Designing a minibinder against an SRPBCC family protein

The target was an SRPBCC family protein from Chloroflexota, or possibly one domain of it. The site combined several strands, the loops adjoining them and a helical stretch near the C terminus. All structures and binding effects described here were computed, and none was measured.

Target sequence: MPVIEIKTEVQLAGVSGKTIADFLLHCTDRDYQNWWPGTHLAWHTKRQSPGDTGNVVFFDEYVGKKRLKFEAVVVRYTPGKEIVWQMKKFVRLPVWLVIRFEDRGEGTVLTHVLKAGFPGVGRLLDRLLSLFFTPQFEKDMDEHARTEFKKLAAILG

The binder had 65 residues, forming two helices joined by a long, aspartate-rich loop.

Starting binder sequence: DDDDKLKFIIRLLELAIDLLAKNDDDDDDDDDDDYFGEDGYSLAQALLSIAIFLLFDYIDNRSSQ

Predicted complex (target, then binder):
């Protein structure tokens, strides 16, 4: 029940959720840059945990004109079904990325949700996060997610 | 205005630090999920995390404006 949610759903042909999840969990700077040159700048595991829950990654990318440069921790991983990262910069930040997969035939439906805020917290905290989560960012993030996963499916499929 | 945004973020950091300092003075053994938090987040910790998020977003995007 986070206060802010940006949800994108995309149908991907010729690729399974497992294939995408494995790529994401093992992605290197070179893989990330080849995936979307000029937009994907860096992504690599800084610390590896057994079973991938607890992995810490560094990432650097553009979403629209906004540069996002943070760490993220895998806080939940269900093989072939779901990966959840929580953003981090010195401390855990109140921003999560959820990617879910539902395989259908030889493809998958990918659900990408950027969540922010604290469940059950007051509207004042929501207002602070609105400095980042503007209507323009919401539009840019939706377009970004659709574009990047269509590109990835073409690479992996 | 960029100067106004940065000043606001700094004041959020100052407030979070002040709240953390006050937490050193009282007992905090109980009900840590009662107030503005999910599983152990105090008000001070929540505010600090938001302020840090906004600060680094500002820093990383100031030069591209």
């Amino acid at each position: 029940m986070p206060v802010i949610e940006i949800k994108t759903e995309v149908q991907l042909a010729g690729v399974s959720g497992k294939t995408i999840a494995d790529f994401l969990l093992h992605c290197t700077d070179r893989d990330y840059q080849n995936w979307w040159p000029g937009t994907h700048l860096a992504w690599h595991t800084k610390r590896q945990s057994p079973g991938d829950t607890g992995n810490v990654v560094f990432f650097d990318e553009y979403v629209g004109k906004k540069r996002l440069k943070f760490e993220a921790v895998v806080v939940r991983y269900t093989p072939g079904k779901e990966i959840v990262w929580q953003m981090k910069k010195f401390v855990r930040l109140p921003v999560w990325l959820v990617i879910r997969f539902e395989d259908r035939g030889e493809g998958t439906v990918l659900t990408h949700v950027l969540k922010a805020g604290f469940p059950g917290v007051g509207r004042l905290l929501d207002r602070l996060l609105s400095l980042f989560f503007t209507p323009q960012f919401e539009k840019d993030m939706d377009e970004h997610a659709r574009t990047e996963f269509k590109k990835l499916a073409a690479i992996l499929g | 205005d960029d100067d106004d945004k940065l000043k606001f973020i700094i004041r959020l950091l100052e407030l979070a630090i002040d709240l953390l300092a006050k937490n050193d003075d009282d007992d905090d053994d109980d009900d840590d999920d009662d107030y503005f938090g999910e599983d152990g987040y105090s008000l001070a910790q929540a505010l600090l995390s938001i302020a840090i998020f906004l600060l680094f977003d500002y820093i990383d995007n100031r030069s591209s404006q």

A script chose the mutations, all of them in the binder. Each design was built on, and compared with, the best one so far, called the reference. The starting binder was the first reference.

The first design combined S49Q, I52D, F56E and D60V in the second helix. Binder Ser49 had grazed target residues 91 to 94 and Phe118, Ile52 had rested on target Leu93, Phe56 on target Lys89 and Phe90, and Asp60 had brushed target Arg67 and Lys69. Together the mutations were expected to hurt binding badly, and the reference stayed. The binder could not be placed reliably, so there were no new contacts to read. Putting carboxylates against nonpolar surface was a plausible cause, because they lose water there without gaining a partner.

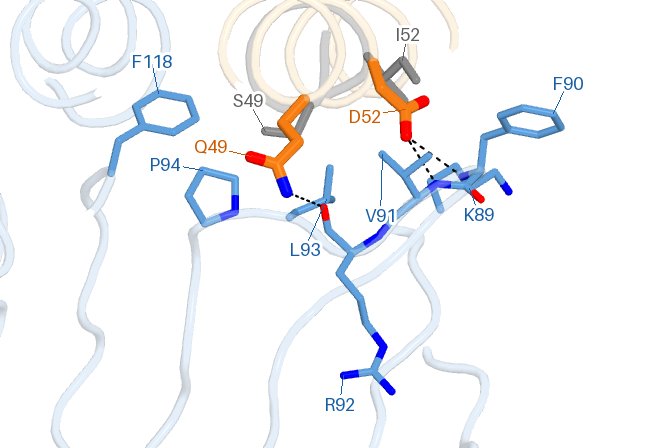
Binder mutations I52D and S49Q near target Val91, Leu93 and Phe118, with old side chains gray, new ones orange and target residues blue. In every panel, a dashed line is a polar contact in that particular model; the text follows the consensus of the predictions, so the two can differ.

Next came I52E and L54S, at binder positions that had touched target Leu93 and Leu131, respectively. This pair was expected to hurt severely and was dropped. Again no dependable pose emerged. Both mutations replaced a hydrocarbon side chain facing a leucine with a polar one, which probably weakened hydrophobic packing.

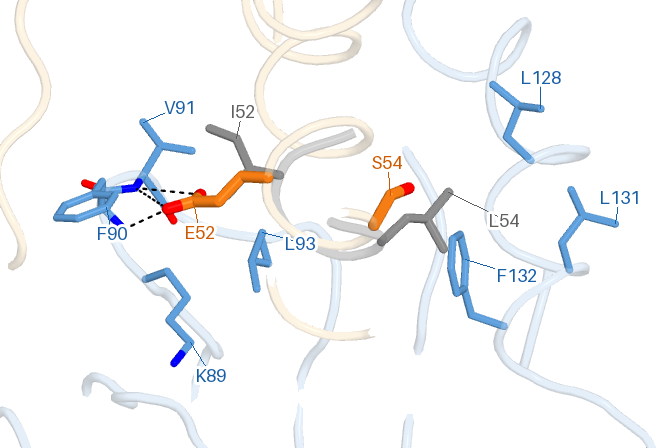
Binder mutations I52E and L54S near target Leu93, Leu128 and Leu131.

D39P and S49A altered binder Asp39, a loop residue with no persistent target contact, and Ser49, with its light touch near target Phe118. The pair was expected to help, and this design became the reference. Ala49 settled against target Phe118, while Pro39 made no steady contact. The binder loop also shifted: Asp34 reached target Trp96 and Pro119, Tyr35 reached target Met1, and Phe36 left target Val121. A methyl group may have suited the aromatic neighbor better than a hydroxyl, and proline may have restricted the loop usefully, but their contributions could not be separated.

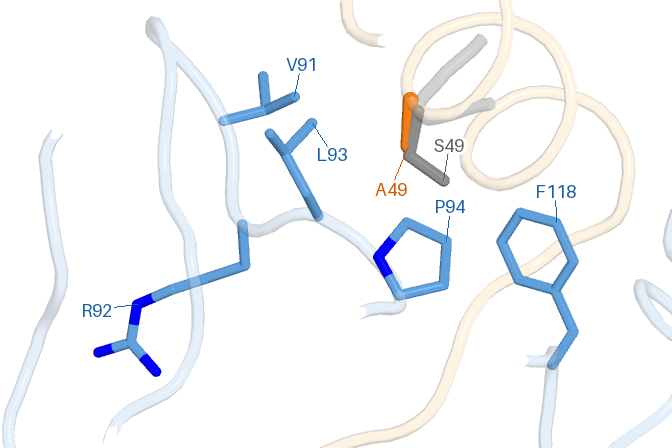
Binder mutation S49A beside target Phe118 and residues Val91 to Pro94.

The following design carried L12H, A46S, A49L and N61S. Binder Leu12 had lain against target Leu128, and both alanines against target Phe118. Binder Asn61 had touched target Lys66 and hydrogen-bonded to the backbone of target Arg67. The set was expected to hurt greatly and was not kept. Its position on the target was uncertain. Leucine may have been too bulky at 49, and histidine and serine too polar for the surfaces facing 12 and 46.

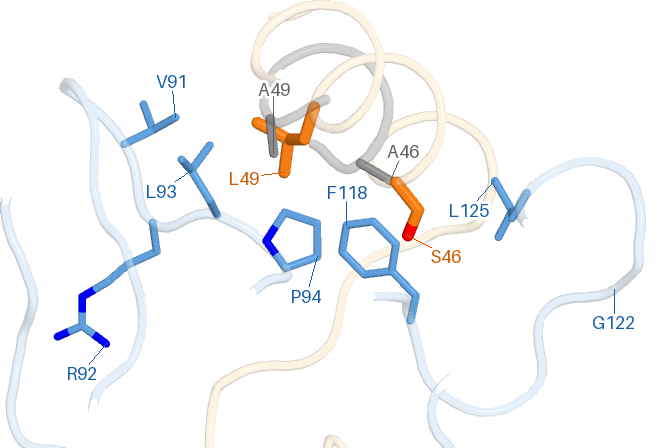
Binder mutations A49L and A46S near target Leu93, Phe118 and Leu125.

K5Y, F36Y, E38Q and F56S were then made together. Binder Lys5 had had no steady partner, and Phe36 had covered target Arg76, Val84, Trp96, Val98 and Lys115. Binder Glu38 had touched target Val75 and formed a salt bridge with target Arg92, while Phe56 had leaned on target Lys89 and Phe90. This combination was expected to help, so it replaced the reference.

Binder Tyr36 remained on the target's strands and added a hydrogen bond to Lys115. Gln38 hydrogen-bonded to target Arg92, Ser56 did the same with target Lys89, and Tyr5 just reached target Leu131. The unchanged binder Asp60 gained a salt bridge with target Lys89. Polar groups meeting the target's basic side chains probably contributed, although no single mutation could be credited.

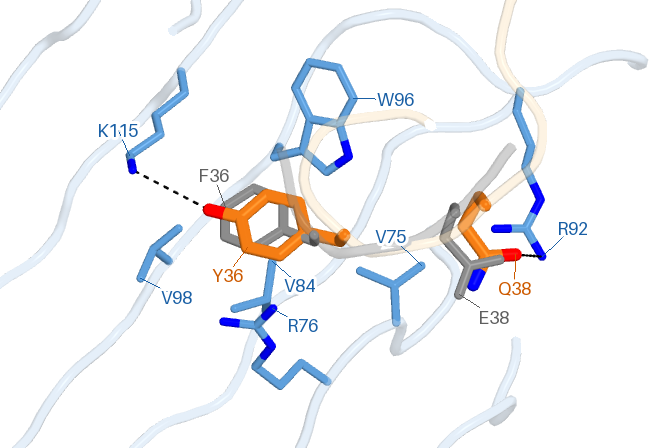
Binder mutations F36Y and E38Q near target Val75, Arg92, Trp96 and Lys115.

I50M and D57V returned to the second helix. Binder Ile50 had sat among target Phe118, Leu128 and Leu129, and Asp57 had paired with target Lys66 while touching target Phe132. The design was expected to make little difference, and the reference stood. Met50 kept the old neighbors and added target Leu125. Val57 gave up the salt bridge but lay against target Phe70 and Phe132. Added nonpolar packing may have offset the lost charge pair.

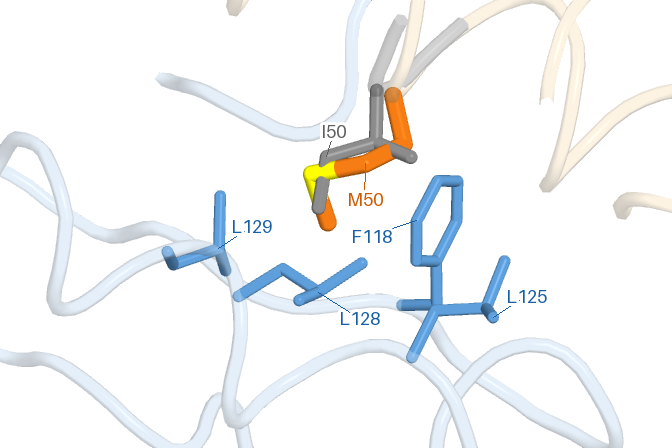
Binder mutation I50M among target Phe118, Leu125, Leu128 and Leu129.

Y35E and Y41E replaced two tyrosines in the binder loop. Tyr35 had spread over target Met1, Pro2, Trp96, Phe118 and Pro119 and hydrogen-bonded to the Phe118 backbone. Tyr41 had contacted target Arg92, Phe118 and Pro119, with hydrogen bonds to target Gln86 and the backbone of Arg92 and Leu93. The exchange was expected to hurt substantially and was discarded. Glu35 had no lasting contact, and Glu41 retained only target Phe118. Glutamate apparently could not replace a side chain that offered both a broad ring and a hydrogen-bond donor.

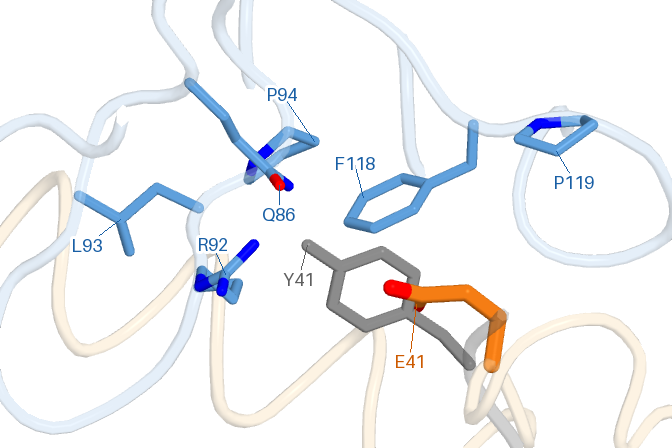
Binder mutation Y41E near target Gln86, Arg92, Leu93 and Phe118.

Another design brought together Y5F, F53M, S56F and D60Y. Binder Tyr5 had skimmed target Leu131, and Phe53 had nestled among target Phe70, Leu93, Val95, Leu129, Phe132 and Phe133. Binder Ser56 and Asp60 had both bonded to target Lys89, with Asp60 also touching target Lys69. These mutations were expected to hurt and were left behind. Met53 lost target Phe70 but reached Pro94, and Phe5 had no steady contact. Phe56 regained target Phe90 at the cost of its hydrogen bond, while Tyr60 held target Lys89 through a hydrogen bond instead of a salt bridge. Losing the ring at 53 or weakening the polar hold on the lysine could have been responsible.

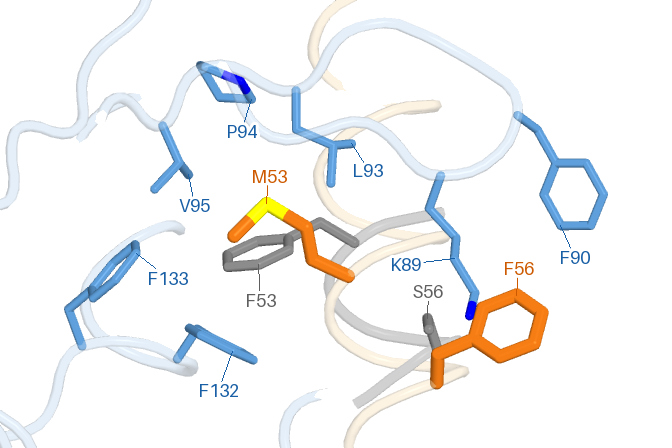
Binder mutations F53M and S56F near target Lys89, Phe90, Leu93 and Phe132.

A16S and G40P changed one binder residue in the first helix and one in the loop, neither in steady contact with the target. The pair was expected to hurt, and the reference was retained. The new residues made no lasting contacts either, but binder Tyr35 lost target Met1 and Pro2, and Asp34 lost target Pro119. The effect was probably indirect: proline forbids many backbone shapes open to glycine, and serine supports a helix less well than alanine.

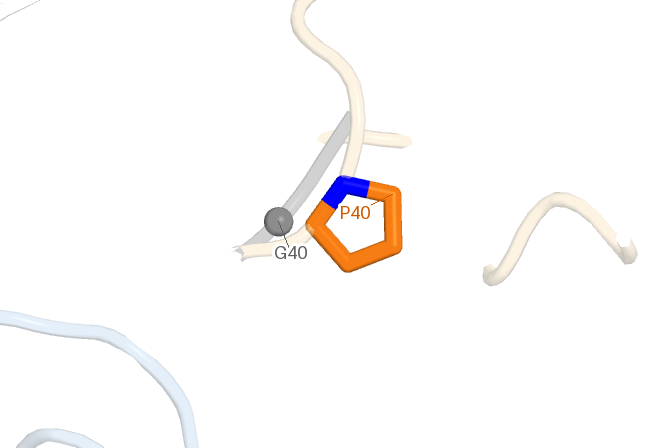
Binder mutation G40P, with no target residue close enough to be drawn.

With L48M and L54Y, the residues replaced were binder Leu48, at the fringe of target Val91, and Leu54, against target Leu131. The result was expected to hurt binding and was not adopted. Met48 had no steady partner. Tyr54 touched target Leu128, Leu131 and Phe132 and hydrogen-bonded to the nearby target backbone, yet binder Ile50 and Phe53 both lost target Leu129. The larger ring may have made its own contacts by displacing its neighbors.

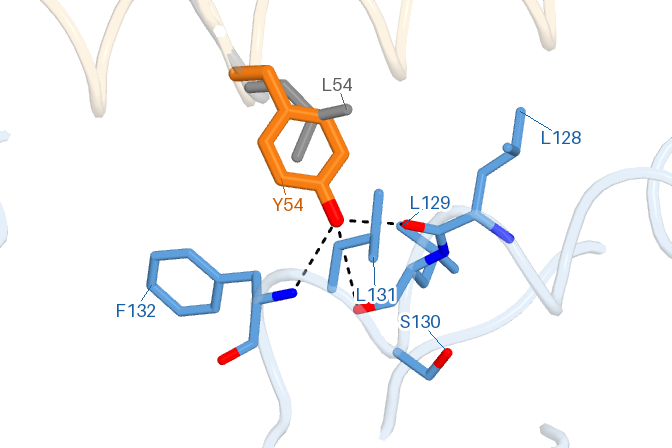
Binder mutation L54Y beside target Leu128, Leu129, Leu131 and Phe132.

Y41G and L43F involved binder Tyr41, with its bonds to target Gln86, Arg92 and Leu93, and binder Leu43, which had touched target Leu125. They too were expected to hurt, leaving the reference in place. Phe43 kept the leucine contact, but Gly41 merely brushed target Val121, and binder Gln38 lost its packing against target Val75 and Arg92. Removing the tyrosine side chain was the likelier cause, and may have loosened the surrounding loop.

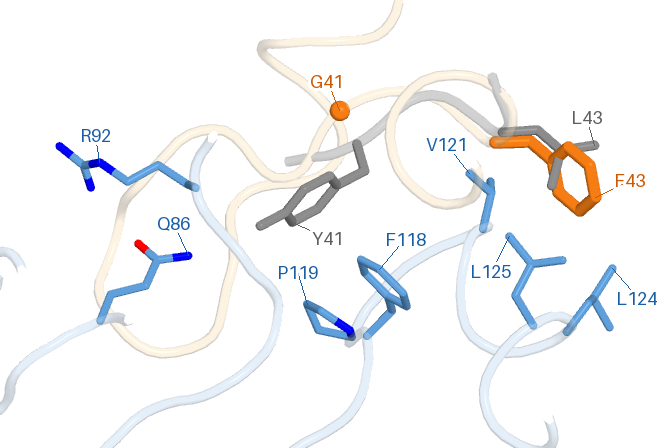
Binder mutations Y41G and L43F near target Gln86, Arg92, Phe118 and Leu125.

Y5W, D30V, Q38E and I50F followed. Binder Tyr5 had lightly touched target Leu131, Asp30 had lacked a steady contact, Gln38 had engaged target Val75 and Arg92, and Ile50 had met target Phe118, Leu128 and Leu129. This set was expected to hurt heavily and was rejected. Trp5 lay against target Leu131, Val30 remained without a partner, Glu38 restored the salt bridge with target Arg92 but left Val75, and Phe50 kept the same neighbors. These contacts did not explain so large a loss. Crowding by the ring at 50 was one possibility, as binder Phe8 lost target Leu128.

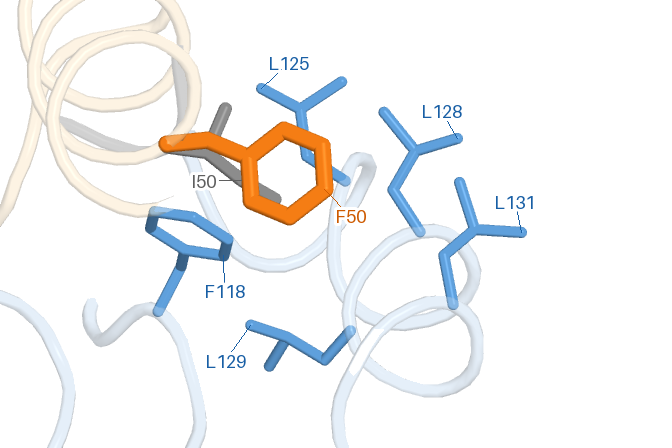
Binder mutation I50F among target Phe118, Leu125, Leu128 and Leu129.

The next design contained Y5H, L43S, L54P and D57E. Binder Tyr5 and Leu54 had faced target Leu131, Leu43 had met target Leu125, and Asp57 had contacted target Lys66 and Phe132. It was expected to hurt by a wide margin and went no further. His5 had no steady contact, Ser43 only grazed target Val121 and Leu125, Pro54 touched target Phe132, and Glu57 scarcely reached target Lys66. Proline lacks the amide hydrogen needed within a helix, so it may have distorted the binder's main contact surface.

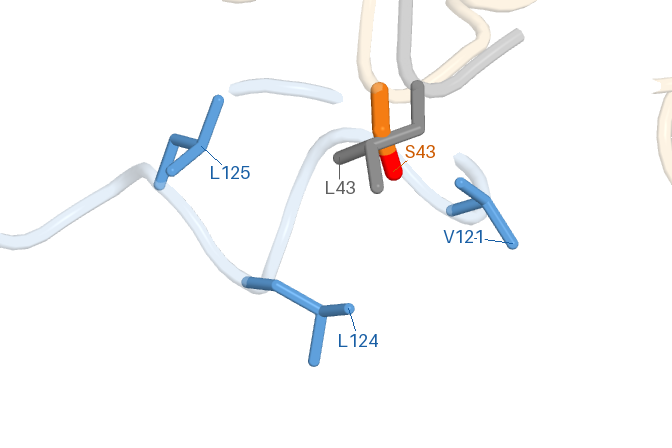
Binder mutation L43S near target Val121, Leu124 and Leu125.

Y35L and L48E changed binder Tyr35, which had stretched from target Met1 to Trp96 and Pro119, and Leu48, which had skirted target Val91. Expected to hurt, the pair was set aside. Glu48 stayed at the edge of target Val91, whereas Leu35 retained only target Pro2. This suggested that hydrophobicity alone was insufficient at 35, where a broad, flat ring could span more surface.

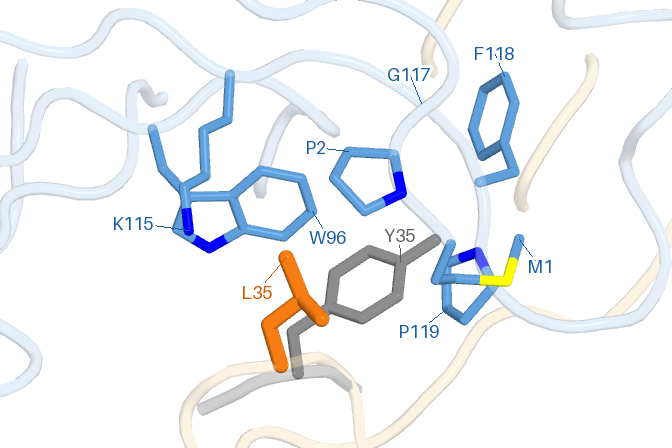
Binder mutation Y35L near target Met1, Pro2, Trp96 and Phe118.

F8W and F53L replaced binder Phe8, which had rested on target Leu128, and Phe53, in its cluster of nonpolar target residues. They were expected to hurt sharply, and the reference held. Trp8 made no steady contact. Leu53 kept target Phe70, Phe132 and Phe133 but lost Leu93, Val95 and Leu129. As with methionine earlier, the replacement seemed unable to fill the space as phenylalanine had, though neither was tested alone.

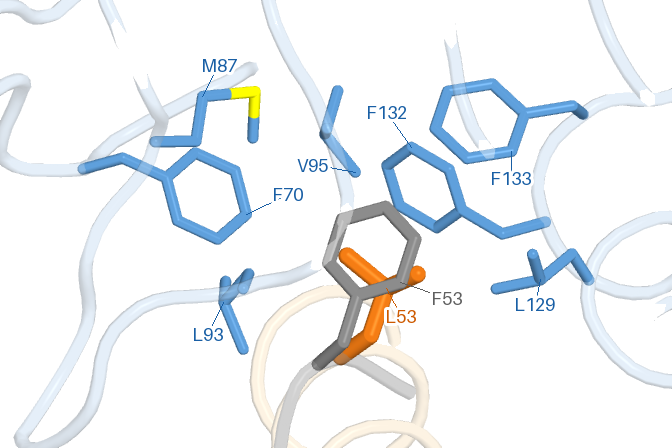
Binder mutation F53L among target Phe70, Leu93, Val95, Leu129, Phe132 and Phe133.

Y35W, L47V, I50M and D60N were tried next. Binder Tyr35 had covered the patch around target Trp96 and Phe118, Leu47 had touched target Leu125, Ile50 had met target Phe118, Leu128 and Leu129, and Asp60 had contacted target Lys69 and Lys89. Binding was expected to remain about the same, so the reference was kept. Trp35 preserved the tyrosine's packing and added target Gly117, Val47 kept target Leu125, and Met50 again reached it. Asn60 traded the salt bridge for a hydrogen bond to the backbone of target Lys69. Retaining an aromatic ring at 35 and nonpolar chains at 47 and 50 probably accounted for the tolerance.

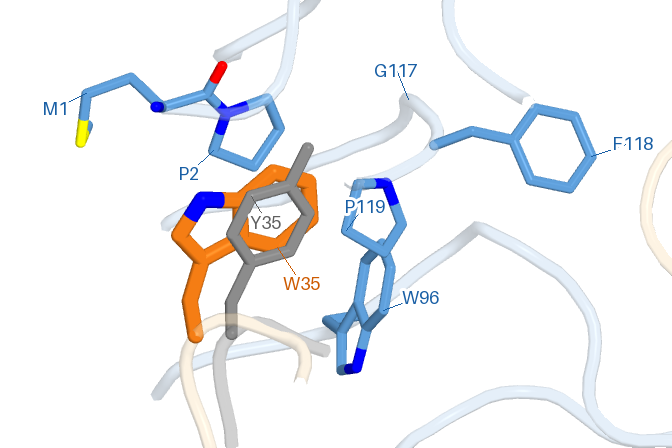
Binder mutation Y35W near target Met1, Pro2, Trp96, Gly117 and Phe118.

I50Q and D60N revisited binder Ile50, among the target's leucines and Phe118, and Asp60, paired with target Lys89. This version was expected to hurt strongly and was not carried forward. Gln50 had the same neighbors as isoleucine, and Asn60 again bonded to the backbone of target Lys69. Since D60N had been tolerated in the preceding design, suspicion fell on Gln50, which placed a polar amide in nonpolar surroundings.

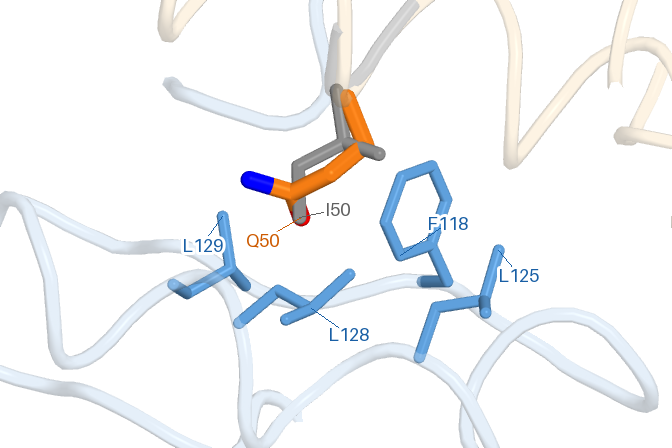
Binder mutation I50Q among target Phe118, Leu125, Leu128 and Leu129.

Q38Y and D60Y replaced binder Gln38, which had touched target Val75 and hydrogen-bonded to Arg92, and Asp60, with its salt bridge to target Lys89. The two were expected to hurt considerably and were dropped. Tyr38 moved to target Trp96, and Tyr60 lay along target Arg67 and Lys69. Both polar links disappeared, and the new ring contacts apparently did not compensate.

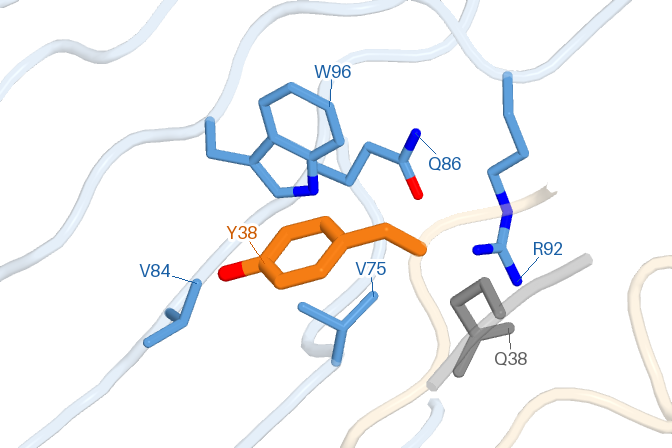
Binder mutation Q38Y near target Val75, Gln86, Arg92 and Trp96.

The best design overall was therefore the one carrying D39P and S49A together with K5Y, F36Y, E38Q and F56S. It had a confidently modelled interface and was predicted to bind far better than the starting binder.

Final binder sequence: DDDDYLKFIIRLLELAIDLLAKNDDDDDDDDDDDYYGQPGYSLAQALLAIAIFLLSDYIDNRSSQ

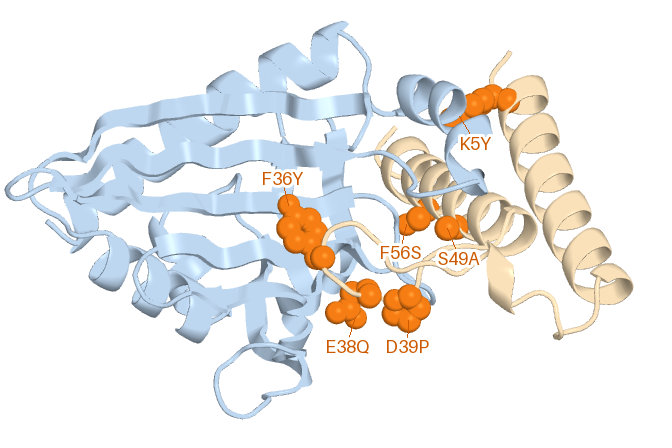
The final complex, with the target pale blue, the binder pale orange and side chains that differ from the start shown as orange spheres.

Because mutations always came in groups, the preferences at individual positions remained inferences. The predictions favored a nonpolar face on the binder's second helix, centered on Phe53 among target Phe70, Leu93, Val95, Leu129, Phe132 and Phe133. Around it they favored isoleucine or methionine at 50, alanines at 46 and 49 against target Phe118, and aliphatic side chains at 43, 47, 52 and 54, with binder Phe8 and Leu12 covering target Leu128.

In the binder loop, the predictions favored tyrosine or tryptophan at 35 and tyrosines at 36 and 41, along with glutamine at 38 facing target Arg92, proline at 39 and glycine at 40. Near target Lys89 they favored small polar side chains, serine at 56 and aspartate or asparagine at 60, while the salt bridge from binder Asp57 appeared replaceable. They disfavored polar or charged groups on the nonpolar face, added bulk at 49 and 54, a ring at 50, proline within the second helix, and loss of the aromatic rings at 35, 41 and 53.